# Side-chain changes in a minibinder for ribosomal protein uL22

The starting design is a 92-residue minibinder that rests a strand and a helix against its target, the large ribosomal subunit protein uL22. All structures and binding effects described here are predictions, and none has been measured.

Target sequence: MEARAIARHIRMSPRKVRLVVDQIRGRSVNEAISVLTFSKKAAAVPVSKTLLSAIANAQDLADRDGDSVDVDELVVSRAFVDEGPTLKRWRARAMGRASPRRRRTSHITVEVTAKEN

Starting binder: DKDKYFVLIVIKLEEEGGKKRFRIRAFYMRKDKNGEPVILEKLMEKEVSEDKYEDTLNEAIDLAVDYLKERGLPKDNIWLADEEDVPIPGLN

Co-folded model of the target and the binder:
């Protein structure tokens, strides 16, 4: 079984978010939660929330089949970051004369699946 | 020219009795011949408590992306502003 969650419009650059996402890819869910809980990186917050949503989605899928999922047997099978829209900041009376402040956004995808063994 | 059309998301912080509330509006806009922004359509207006601010802002961004996409416009034509910084008469 596979379950995933996507967090859209995270107001962090994809580069910064990927540093955190790379730390959890391929780890067991329990290990990933620990890495994220003790991380000092700001990106750990949205990545952790996305991971928890993916776990909840796995539990919902199992419930639909009349089954249960053992969280201890879940692994982070895929985790990646896509670039979202770049948001421009409107500044008083400076529009068109100076470069607008640009904030890149990210979409975080986390997928969990059951261990084979 | 597709760059003259955009969505503007305007945020106003209102503080009443020590509580923070946010008004979030989204407008479909264009620039006129003088480069001045003109409102074409109001897409969203919500007033929310601080704990719902991020979800509501994300809703406005999703709406803006979808609205621009439906019109073949770049998804990056999205601007954020504090209401006090907006130079458009009659916005309020």
């Amino acid at each position: 079984m596979e379950a995933r969650a996507i967090a859209r419009h995270i107001r962090m650059s994809p580069r910064k978010v990927r540093l955190v996402v790379d730390q959890i890819r391929g780890r067991s869910v329990n290990e990933a939660i620990s890495v994220l809980t003790f991380s000092k990186k700001a990106a750990a917050v949205p990545v952790s929330k996305t991971l928890l949503s993916a776990i909840a989605n796995a539990q919902d899928l199992a419930d639909r089949d009349g089954d249960s999922v053992d969280v201890d047997e879940l692994v982070v099978s895929r985790a990646f970051v896509d670039e979202g829209p770049t948001l421009k900041r409107w500044r008083a009376r400076a529009m068109g004369r100076a470069s607008p402040r640009r904030r890149r956004t990210s979409h975080i995808t986390v997928e969990v699946t059951a261990k084979e063994n | 020219d597709k760059d003259k059309y955009f969505v503007l998301i305007v945020i106003k912080l209102e503080e009443e009795g020590g509580k923070k509330r946010f008004r979030i509006r989204a407008f479909y806009m264009r620039k006129d011949k003088n480069g001045e922004p003109v409102i074409l359509e109001k897409l969203m207006e919500k007033e929310v408590s601080e704990d719902k601010y991020e979800d509501t802002l994300n809703e406005a961004i999703d709406l803006a992306v979808d609205y621009l996409k439906e019109r073949g416009l770049p998804k990056d034509n999205i601007w954020l502003a504090d209401e006090e910084d907006v130079p458009i008469p009659g916005l309020n």

The binder's fourth strand pairs with a target strand, its I78 and L80 forming backbone hydrogen bonds with the stretch from target K88 to W90. Binder F6, L8, P37, W79, A81 and P87 gather around target W90, while binder I61, I78 and L80 meet target L87. Along the binder's first helix, E54, N58 and D62 face a polar patch made of target R8, H9 and R11.

Each mutant carries changes to the binder and is compared with its parent, the best design so far.

## 1. I78W/V86M/P87M

In the fourth strand, I78 lies against target L87 and shares a backbone hydrogen bond with target K88. Loop residue P87 rests on target W90, which V86 only grazes. The mutant is less likely to bind, by the model, and is set aside. It has no reliable placement on the target. Tryptophan may crowd the paired strands, but its effect cannot be separated from the loop changes.

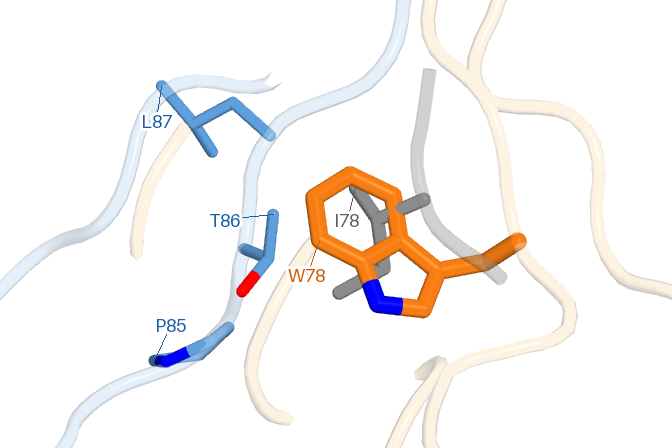
I78W near target P85, T86 and L87, with the old side chain in gray, the new one in orange and the target's residues in blue. These views use one predicted model apiece and draw its polar contacts as dashes; the text counts only contacts that most of the models share.

## 2. N58Q/D62T/D76Y

On the helix, N58 hydrogen-bonds to target R11, while D62 forms a salt bridge with target R8 and a hydrogen bond with target H9. Loop residue D76 bonds to the backbone of target T86. Together the changes are predicted to destabilize the complex, so the parent stays. The new contacts are uncertain, though removing both carboxylates may sacrifice polar interactions without replacing them.

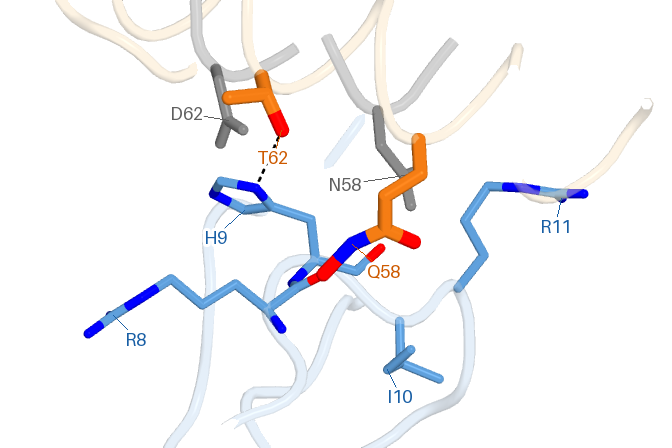
N58Q/D62T beside target R8, H9, I10 and R11.

## 3. N58R/D62Q

The same helix positions change, N58 facing target R11 and D62 facing target R8 and H9. This pair is predicted to stabilize the complex, and the mutant becomes the parent.

R58 hydrogen-bonds to the backbone of target R8 and lies along target H9 and I10. Q62 gives up the salt bridge but keeps a hydrogen bond to target H9 and packs against it. Although arginine brings positive charge to a basic patch, its reach to the backbone and the added packing plausibly outweigh that cost. Neither change is tested alone.

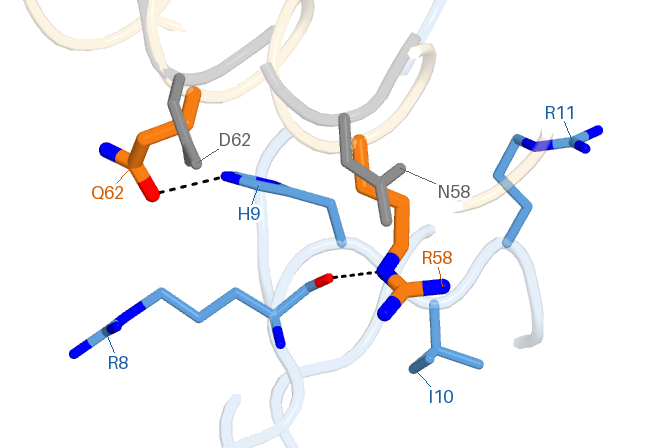
N58R/D62Q beside target R8, H9, I10 and R11.

## 4. I61L

Helix residue I61 sits against target H9 and L87, and leucine is its isomer, branched one carbon farther from the backbone. By the model, the mutant is far less likely to bind, and it is dropped.

L61 touches the same residues, but binder R58 loses its bond to the target R8 backbone and binder I78 no longer packs against target L87. Binder D76 gains a backbone hydrogen bond to target K88, apparently too little to compensate. Isoleucine's shape seems to keep its neighbors seated.

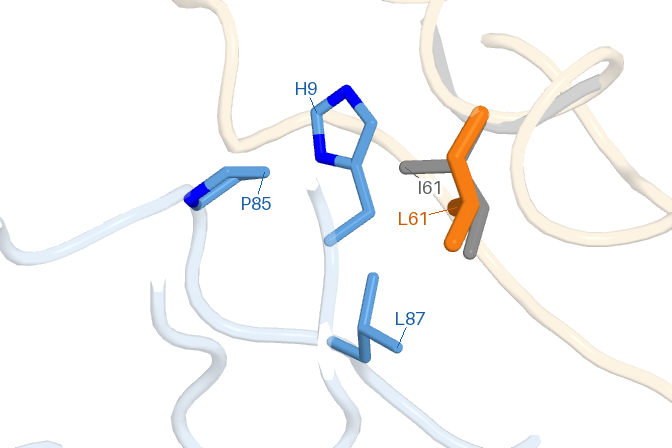
I61L with target H9, P85 and L87.

## 5. L80Y/A81E

In the fourth strand, L80 contacts target L87 and pairs through its backbone with target K88 and W90. A81 lies against target W90. The changes are predicted to destabilize the complex greatly and are discarded. No dependable bound structure emerges. A larger ring beside target L87, or a charge beside target W90, could upset the strand pairing.

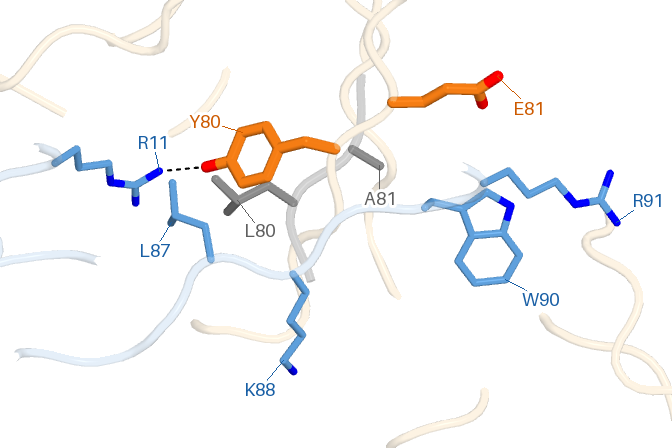
L80Y/A81E among target R11, L87, K88, W90 and R91.

## 6. D85E

In the parent, loop residue D85 makes only glancing contact with target W90 and A92. Glutamate makes the design more likely to bind, by the model, and is carried forward. E85 packs against target A92. Since the charge is unchanged, the benefit probably comes from the reach of an extra methylene group.

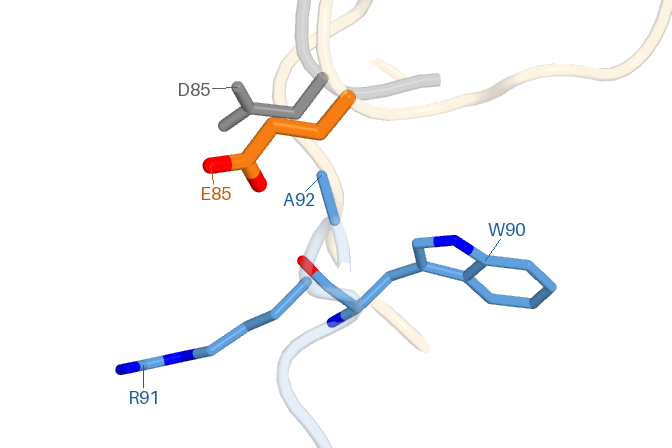
D85E near target W90, R91 and A92.

## 7. F6I/L8F/E54F

F6 and L8, in the first strand, both touch target W90, and helix residue E54 forms a salt bridge with target R11. A large destabilization is predicted, and the parent is retained. The model cannot place this mutant with confidence. Phenylalanine cannot supply the salt bridge, and the strand changes may also distort the surface that receives target W90.

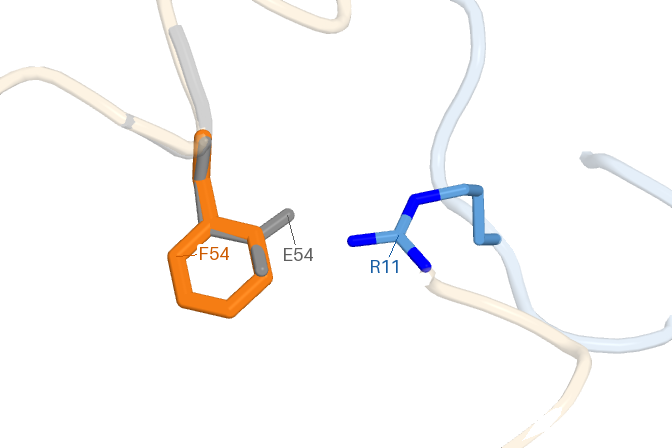
E54F near target R11, with the mutant laid onto the parent's pose.

## 8. I61Y

An aromatic side chain replaces I61, the helix's contact with target H9 and L87. This single change is predicted to destabilize the complex severely and is not kept. Its contacts cannot be assigned reliably. Taken with I61L, the result suggests a site sensitive to shape, where neither different branching nor added bulk fits well.

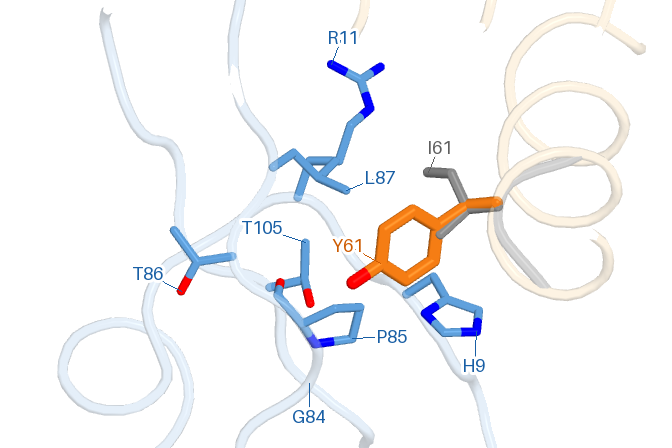
I61Y laid onto the parent's pose, among target residues including H9, P85, T86 and L87.

## 9. V65S/I78W/L80Q

Helix residue V65 brushes target H9 and P85, while I78 and L80 pair with the target strand and cover its L87. The model finds the mutant much less likely to bind, leaving the parent in place. No trustworthy pose results. Enlarging one nonpolar side chain and making the others polar may spoil the packing around target L87.

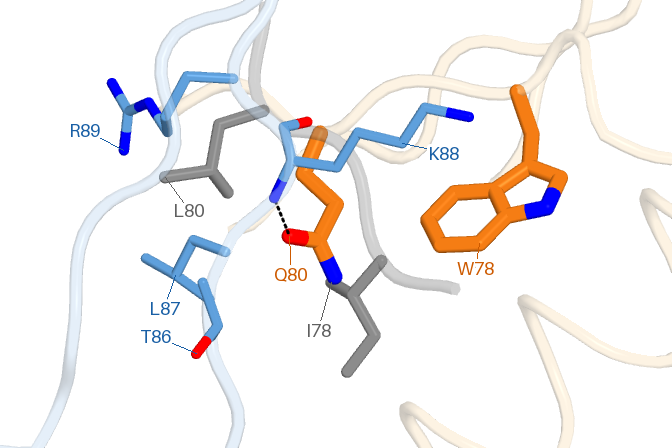
I78W/L80Q opposite target T86, L87, K88 and R89.

## 10. P37V/W79I

P37, in the third strand, touches target W90, and W79, in the fourth, spreads across target K88, R89 and W90. The pair is predicted to destabilize the complex strongly and is rejected. How the mutant would sit is unclear. Isoleucine probably cannot cover the surface that a broad indole ring does, although P37V may contribute.

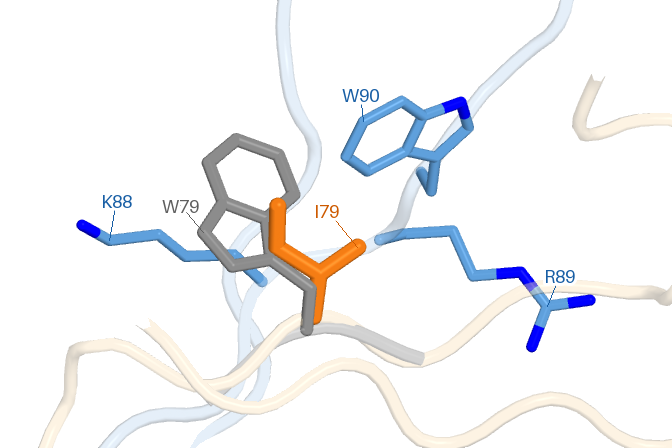
W79I laid onto the parent's pose, with target K88, R89 and W90.

## 11. P37V/R58D/Q62D

P37 rests on target W90. On the helix, R58 reaches the target R8 backbone, and both R58 and Q62 lie against target H9. Binding becomes far less likely, by the model, so the parent stands.

V37 still touches target W90. D58 and D62 form salt bridges with target R11 and R8, respectively, and both contact target H9. Complementary charges therefore do not guarantee a better prediction. The loss of arginine's backbone bond and its contact with target I10 may matter more, or replacing the proline may carry a cost that the contacts do not show.

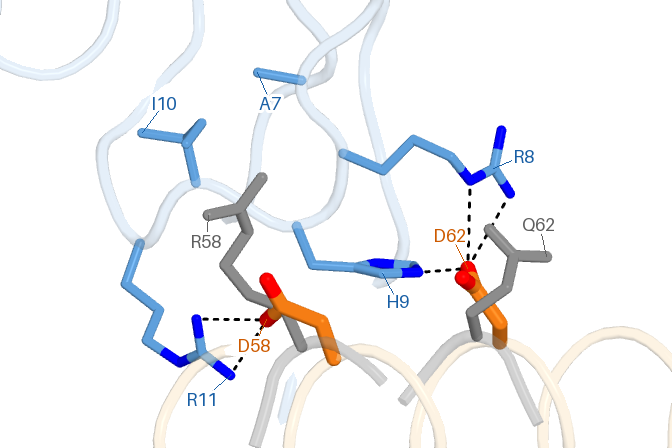
R58D/Q62D facing target A7, R8, H9, I10 and R11.

## 12. I61E/L80F

I61 and L80 converge on target L87 from helix and strand, and I61 also meets target H9. The changes are predicted to destabilize the complex markedly, and neither is adopted. The bound arrangement is uncertain. A carboxylate is likely costly in this nonpolar cluster, and phenylalanine may overfill it.

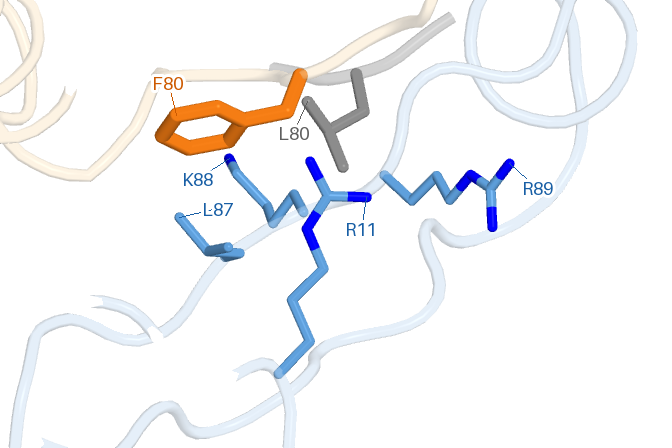
L80F with target R11, L87, K88 and R89.

## 13. A26V

A26 lies in the second strand and has no consistent contact with the target. The mutant is about as likely to bind as the parent, by the model, and alanine stays. V26 makes no lasting contact either, which probably explains the indifference.

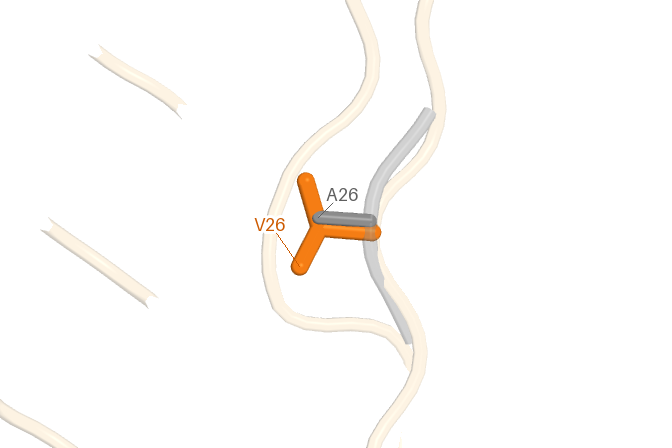
A26V, with no target residue close enough to be drawn.

## 14. L80Y/V86P

Strand residue L80 covers target L87 and pairs with target K88 and W90, while loop residue V86 skims target W90. The complex is predicted to be much less stable, and the parent is kept. The model settles on no clear pose. Proline may constrain the loop, but L80Y is shared with mutant 5, which points toward the tyrosine without isolating it.

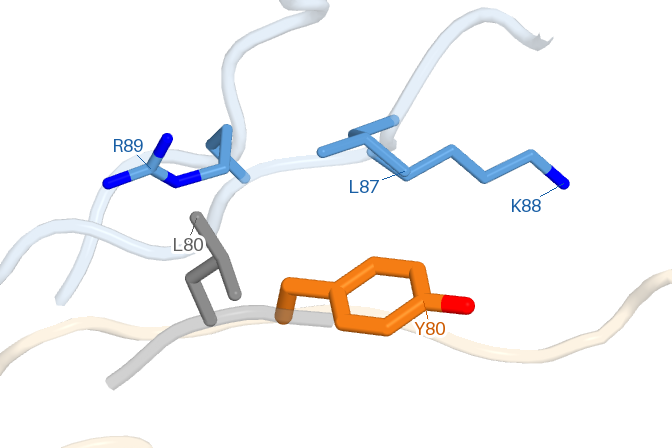
L80Y opposite target L87, K88 and R89.

## 15. E54Q/D55E

E54 forms the helix's salt bridge with target R11, and its neighbor D55 has no regular partner on the target. These changes leave the design far less likely to bind, by the model, and are dropped. Q54 still hydrogen-bonds to target R11, while E55 finds no steady contact. Losing the charge at position 54 is the likelier cause, though an effect of D55E cannot be excluded.

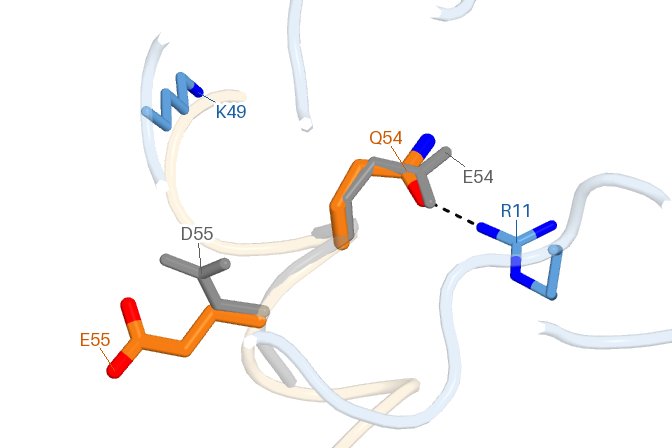
E54Q/D55E with target R11 and K49.

## 16. F22Y/E54D/P87M

F22, in the second strand, has no persistent target contact. E54 pairs with target R11, and loop residue P87 only brushes target W90 in this parent. The combination is predicted to stabilize the complex and is carried forward.

D54 preserves the salt bridge with a shorter side chain. Neither Y22 nor M87 engages the target steadily, but binder I88 now packs against target W90. Removing the proline may let the loop rearrange, although no single change can be credited, and P87M was also part of the disfavored mutant 1.

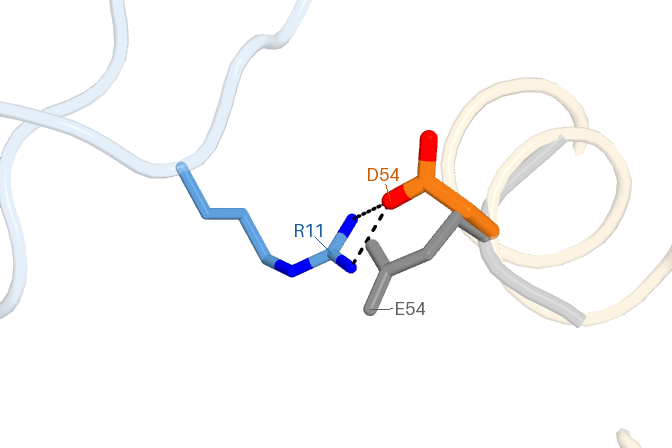
E54D beside target R11.

## The resulting design and what the target favors

The best design is mutant 16, which differs from the start by F22Y/E54D/N58R/D62Q/D85E/P87M. By the model, it is far more likely to bind than the starting design, and its interface is predicted with confidence.

Final binder: DKDKYFVLIVIKLEEEGGKKRYRIRAFYMRKDKNGEPVILEKLMEKEVSEDKYDDTLREAIQLAVDYLKERGLPKDNIWLADEEEVMIPGLN

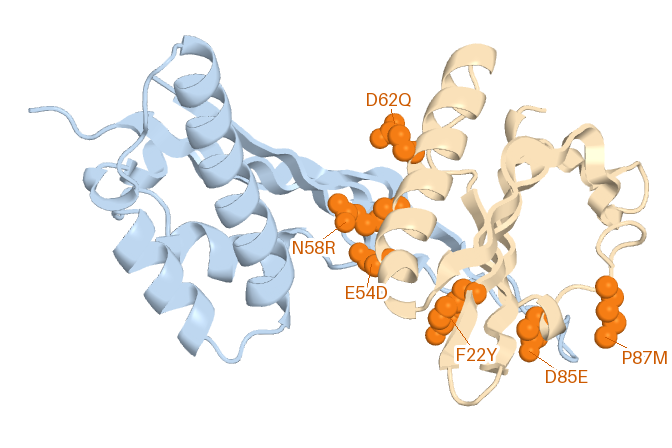
The final complex, with the target in pale blue, the binder in pale orange and the side chains that differ from the start as orange spheres.

The predictions favor a binder strand that pairs with the backbone of target K88 and W90, flanked by closely fitted nonpolar side chains. Binder I61, I78 and L80 enclose target L87. The evidence is most direct at position 61, where even leucine is strongly disfavored, while bulkier or polar replacements in the strand lose only as parts of combinations. Around target W90, the favored design keeps binder F6, L8, P37, the broad W79 and the small A81, and adds a contact from I88. Glutamate is preferred to aspartate at binder position 85, although its contact with target A92 is not evident in the final complex.

Opposite target R8 to R11, the predictions favor an acid at binder position 54 for the salt bridge, with arginine at 58 and glutamine at 62 combining hydrogen bonds and packing. They argue against neutralizing position 54, crowding or charging the cluster around target L87, and adding acids to the helix merely because the target is basic.